Q: The target is a bacterial DUF1579 domain-containing protein: MKHSLVSFTRFALVTAVVLLGNSARAEDKEKSKPVELELIKASIGVWDAACEVWPQGRDKESVKLKGVETNRAYGEYWLASDFESEFMGQVSKVHSIVGYDLNQGKLVGKIIDHGPYMATMTGDYDQKAKTITWTTKVKTSSGKPMEQKTTVTLKSADKRLLVLSMLNQNTKKFSEFMRITYTRRK
The starting minibinder is: SSIDAFFDLLEKEFEEQKKEKGGDLKKKDFIFDPNSPEFKKFLKDHPEIPIMMIIAAIREFVQ

Structure prediction before any mutation:
């Protein structure tokens, strides 16, 4: 019986959300700054997180958690993020660095928790949908590929919806595993 | 490892539930009880395991 410890780094993907494009008006100009830098700037601050998780699928009872995410800029291109949550006396802490990699032209990030693993992720921003899509490829303890997809939808300047989905190896479909509503703390 | 101990707990709970149902229970139909005394004791004995590791292990187990 093998079990994947790498799966826990998905929780860290939850924290790596940056948003905001107002760049539609400026698309005809070859100006220097990528729209993703505005996403980083807009993410700075403290956010309350209302988490709902379905360990046994959406047709079964969920687990509800509360968390706090604290986001700070590191320079112009990077966001340092700390997420903390608690469930039944167990504290979970996640640290991540996300940013815009000029060489790749993509959002990138690395995530760690207080366990022994790190995950790497890449992201794409869809300005029309106001949605960032993060992708992480990990392996289970048995060495099988596991793919995670996280979408973050910008509901307002102060509210975001994160949906984490995992590929079900039997059905070949992504199924929702976790949902987080972020609200900027006053 | 601590996460291996959690999978052992899941196997034990699954086999107990399977026995209660006459031996005809698949893992996808197993119902994990987060309020069980055994789980609460496990959490107390293993404060080092991140909660999201526990939640992801449940998902892996029932798939």
């Amino acid at each position: 019986m093998k079990h994947s410890l790498v799966s826990f780094t998905r929780f860290a993907l939850v924290t790596a959300v940056v948003l905001l494009g107002n760049s539609a008006r400026a698309e005809d100009k070859e100006k220097s700054k990528p729209v993703e830098l505005e996403l980083i700037k807009a993410s700075i601050g403290v956010w309350d997180a209302a988490c709902e998780v379905w360990p046994q699928g959406r047709d079964k009872e969920s687990v509800k958690l509360k968390g706090v995410e604290t986001n700070r800029a590191y320079g112009e291109y990077w966001l340092a993020s700390d997420f903390e949550s608690e469930f039944m006396g167990q504290v979970s802490k996640v640290h991540s660095i996300v940013g815009y990699d000029l060489n790749q032209g993509k959002l990138v990030g690395k995530i760690i928790d207080h366990g022994p693993y790190m995950a790497t992720m890449t992201g794409d921003y869809d300005q029309k949908a106001k949605t960032i899509t993060w992708t992480t490829k990990v392996k289970t303890s048995s060495g099988k590929p596991m793919e995670q997809k996280t979408t973050v939808t910008l509901k307002s300047a102060d509210k975001r919806l994160l949906v984490l989905s995992m590929l079900n190896q039997n059905t070949k479909k992504f199924s929702e595993f976790m949902r987080i509503t972020y609200t900027r703390r006053k | 490892s601590s996460i291996d101990a959690f999978f052992d707990l899941l196997e034990k709970e699954f086999e107990e539930q399977k026995k209660e149902k006459g031996g005809d229970l698949k893992k996808k139909d197993f119902i994990f009880d987060p309020n069980s005394p055994e789980f609460k004791k496990f959490l107390k004995d293993h404060p080092e395991i991140p909660i999201m590791m526990i939640i992801a292990a449940i998902r892996e187990f029932v798939q």

A: All structures and binding outcomes here are computed predictions, with no experimental test.

Q: In the first trial, how does A56E change binding?

A: It greatly boosts predicted binding and becomes the reference, the design that subsequent edits build on. In binder helix 3, Ala56 only grazes target Phe177. Glu56 reaches target Thr140 and Met166 and hydrogen-bonds to Ser141, as neighboring binder residues now do too. The longer side chain probably fills unused space and helps seat the helix.

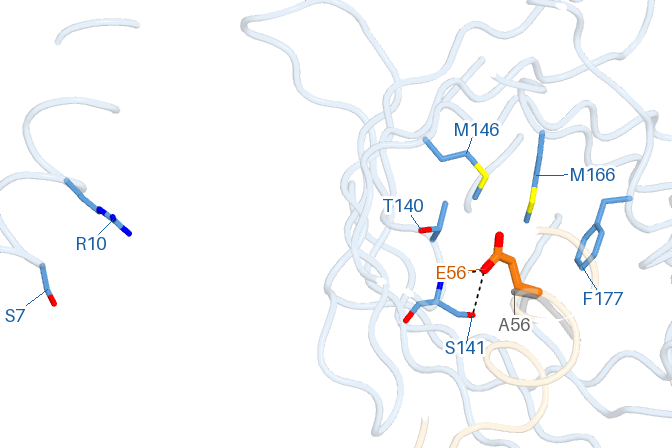
A56E, with the old side chain gray, the new one orange, and target residues including Thr140, Ser141 and Met166 blue. Throughout, dashed lines are the polar contacts of just the one model drawn; a bond that most other predictions lack is treated as absent in the text.

Q: Where does E56Y land relative to the reference?

A: Below it in the predictions, so Glu56 stays. Tyrosine lies against target Phe11, Met166 and Phe177 and hydrogen-bonds to Gln148, but gives up Thr140 and Ser141. Binder helix 1 also loses contacts with that target loop, suggesting the ring is too bulky.

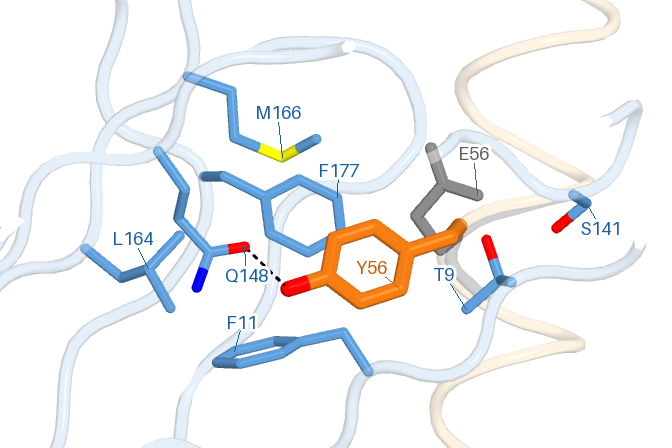
E56Y beside target Phe11, Ser141, Gln148 and Met166.

Q: Does I55F help, hurt or make no difference?

A: It is predicted to help and joins the reference. Ile55, in helix 3, touches target Pro55 and Phe177. Phenylalanine keeps both and adds Val53, Val63 and Phe87, apparently covering this hydrophobic strand surface more fully.

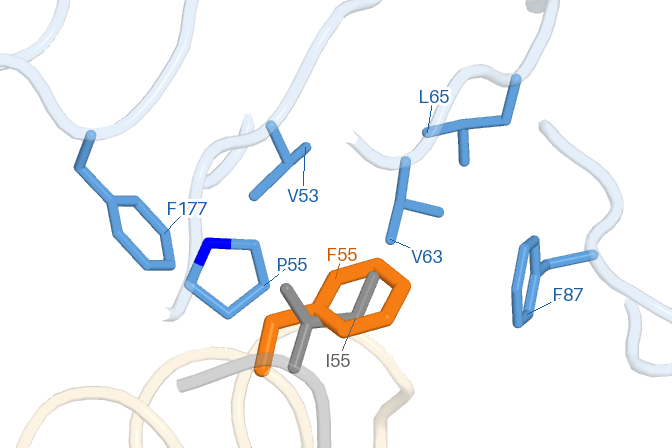
I55F among target Val53, Pro55, Val63, Phe87 and Phe177.

Q: Does E60K strengthen or weaken the complex?

A: It weakens the modeled complex, so Glu60 stays. This helix 3 glutamate hydrogen-bonds to target Thr140, Ser142 and the backbone of Ser141 and Ser142. Lysine instead bonds to the target's Ser7 backbone. The loop likely prefers a hydrogen-bond acceptor, which lysine's side chain cannot supply.

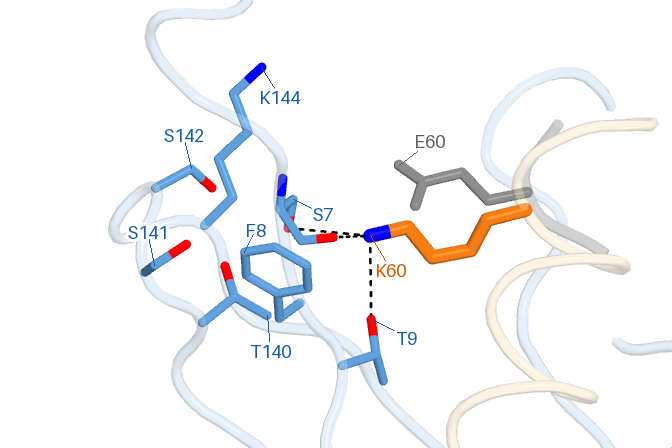
E60K near target Ser7, Thr140, Ser141 and Ser142.

Q: What does R59E do to binding?

A: It sharply erodes predicted binding and is dropped. Like Arg59 in helix 3, glutamate contacts target Pro55, Met166 and Phe177 and makes a backbone hydrogen bond with Pro55. Elsewhere, contacts with target Ser142, Gln90 and His114 are lost. Charge reversal may be responsible, but the local contacts do not explain the drop.

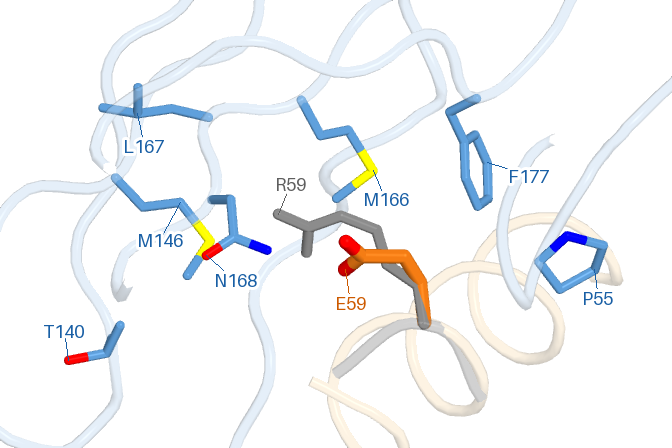
R59E beside target Pro55, Met166 and Phe177.

Q: How does R59M compare with the reference?

A: It is predicted to fall below it, so Arg59 stays. Methionine also preserves those local contacts. With a neutral residue worse and a negative one far worse, positive charge plausibly matters here, although no salt bridge is evident.

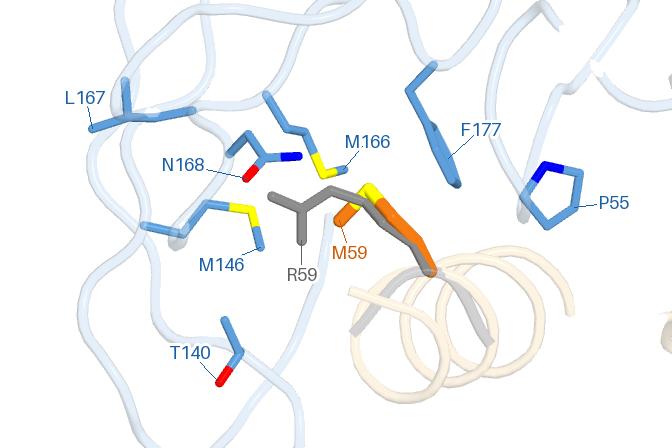
R59M beside target Pro55, Met166 and Phe177.

Q: How would you rate E56L?

A: Neutral in the predictions, and Glu56 is kept. Leucine loses the hydrogen bonds to target Ser141 and contact with Phe11 and Thr140, while retaining Met166 and adding Phe177. Given the alanine and tyrosine results, a medium-sized side chain may be what counts, with hydrophobic contact able to replace those bonds.

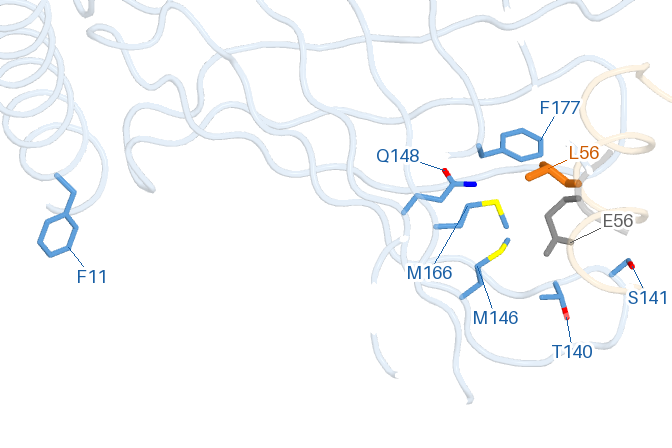
E56L near target Thr140, Ser141, Met166 and Phe177.

Q: Is the complex stronger or weaker with D4N?

A: Neither, as modeled, so the reference stands. Asp4 in helix 1 rests against target His3, whereas asparagine only brushes His3 and Ser4. That contact and the negative charge seem to contribute little.

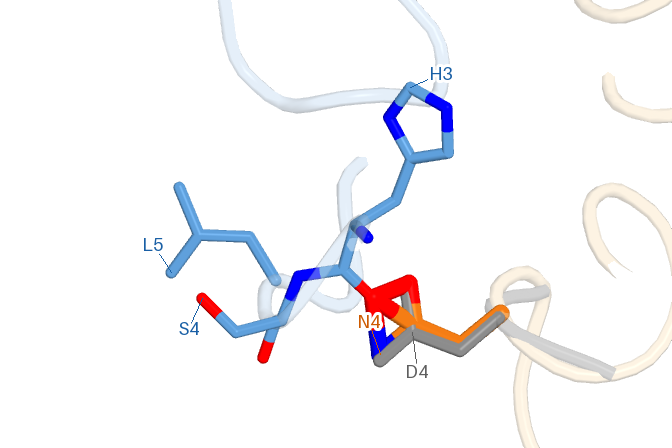
D4N near target His3, Ser4 and Leu5.

Q: How does P34Y affect binding?

A: It boosts predicted binding and is carried forward. Pro34, in a binder loop, scarcely reaches target Met88. Tyrosine settles against target Val63 and Phe87, while binder Phe39 gains target Met88 and binder Phe55 gains target Leu65. The ring seems to extend the hydrophobic patch around Phe55.

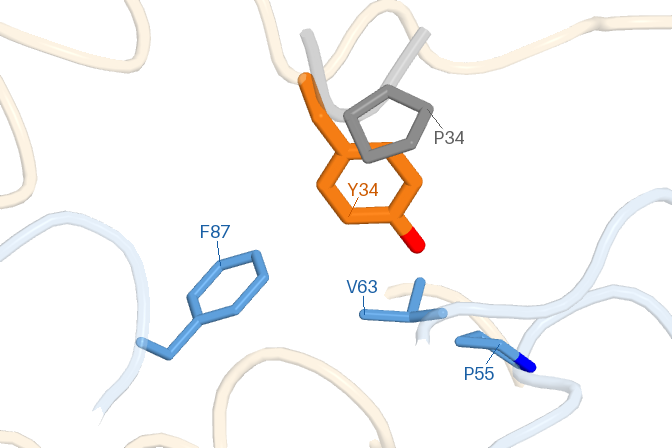
P34Y beside target Pro55, Val63 and Phe87.

Q: Where does Y34E stand against this reference?

A: Below it by prediction, so Tyr34 remains. Glutamate gives up the ring's packing against target Val63 and Phe87, only skimming Val63 and Met88. A charged group is probably a poor match for this nonpolar surface.

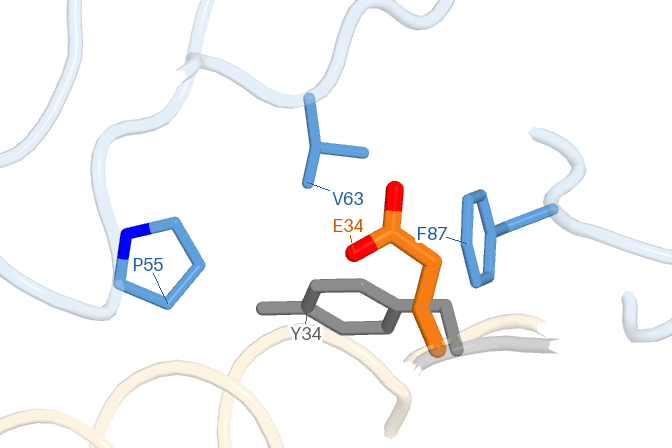
Y34E beside target Pro55, Val63 and Phe87.

Q: Is I51F helpful, harmful or neutral?

A: Its computed effect is neutral, and Ile51 stays. This helix 3 isoleucine contacts target Phe87, and phenylalanine adds Ser85, Glu86, Gln90 and Ser92. However, binder Leu43 loses target Phe87, and binder Phe55 loses target Leu65. Those losses may offset whatever the ring gains from its polar neighbors.

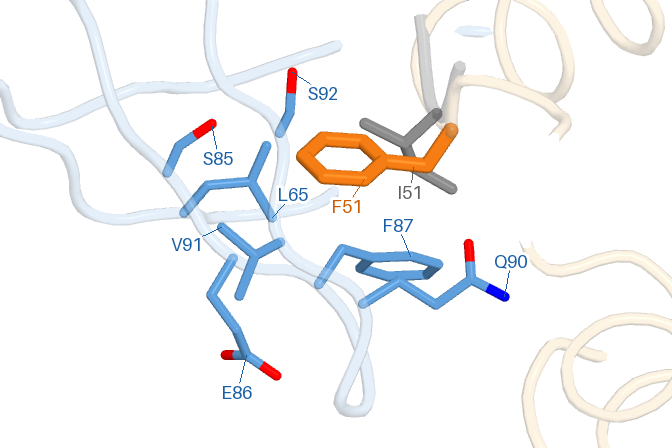
I51F among target Ser85, Glu86, Phe87, Gln90 and Ser92.

Q: Does K44H tighten or loosen the complex?

A: It is expected to do neither and is not kept. Lys44 in helix 2 makes only glancing contact with target Gln90, and histidine has no stable target contact, so there seems little to lose.

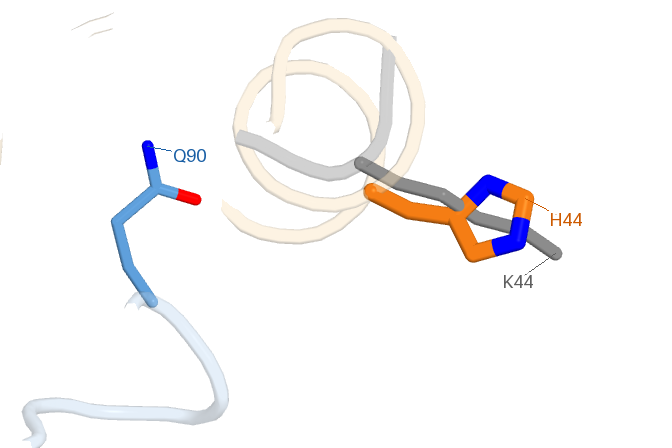
K44H near target Gln90.

Q: What happens to binding with I49V?

A: Predicted binding is about the same, so Ile49 stays. Both side chains at this binder loop position only just reach target His114, which may be why removing a carbon hardly matters.

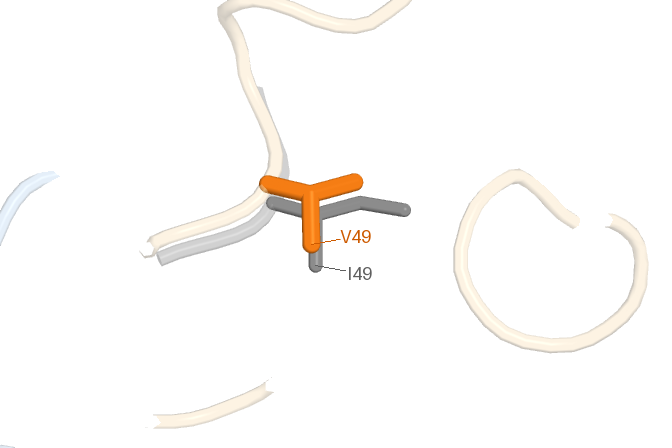
I49V, with no target residue close enough to be drawn.

Q: Where does M53V rank?

A: On par with the reference in the predictions, so Met53 remains in helix 3. Valine loses methionine's packing against target Ser141 but keeps the backbone hydrogen bond to it, which needs no particular side chain.

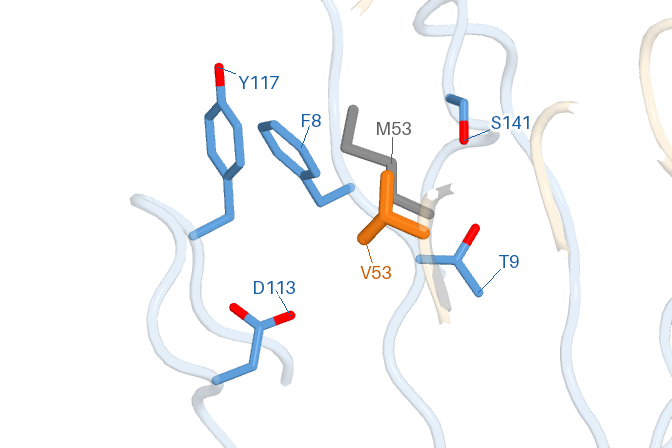
M53V near target Phe8, Asp113, Tyr117 and Ser141.

Q: Does K44G help or hurt?

A: It is modeled as neutral, leaving the reference unchanged. Glycine, like lysine, hardly meets target Gln90. Although glycine can destabilize helices, no clear penalty appears here.

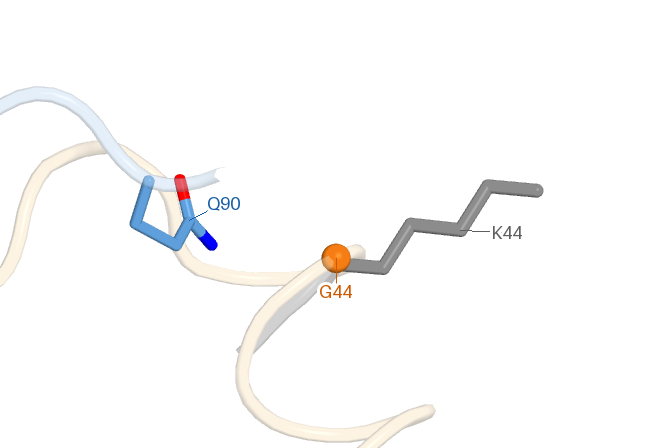
K44G near target Gln90.

Q: Which design is best overall?

A: The one carrying A56E, I55F and P34Y. It is predicted to be far better than the start, and its interface is modeled with confidence.
Its sequence is: SSIDAFFDLLEKEFEEQKKEKGGDLKKKDFIFDYNSPEFKKFLKDHPEIPIMMIFEAIREFVQ

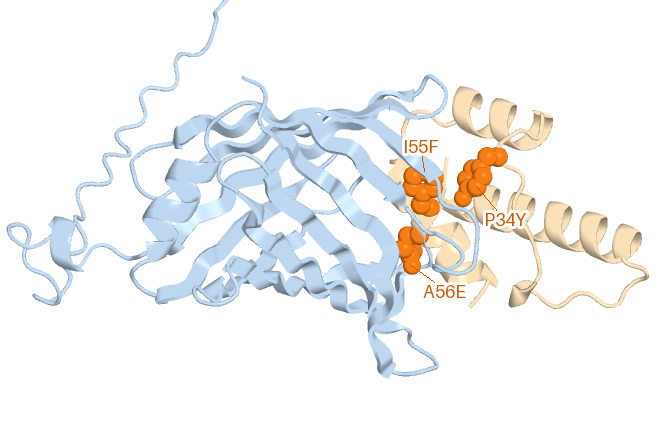
The final complex, with the target pale blue, the binder pale orange, and the side chains from A56E, I55F and P34Y as orange spheres.

Q: What does this target want from a binder?

A: The predictions favor aromatic rings at binder positions 34 and 55, covering the hydrophobic surface around target Val63 and Phe87. In helix 3 they also favor a medium-sized residue at 56, glutamate or leucine, against target Met166; arginine at 59; and glutamate at 60 to hydrogen-bond with target Thr140 and Ser142. Binder Phe30 and Phe32 add backbone hydrogen bonds to target Gln56, though no trial tests them.

They disfavor alanine or tyrosine at 56, lysine at 60, proline or glutamate at 34, and methionine or especially glutamate at 59. Binder positions 4, 44, 49, 51 and 53 tolerate the edits tried without predicted gain, even when the new side chain touches more of the target.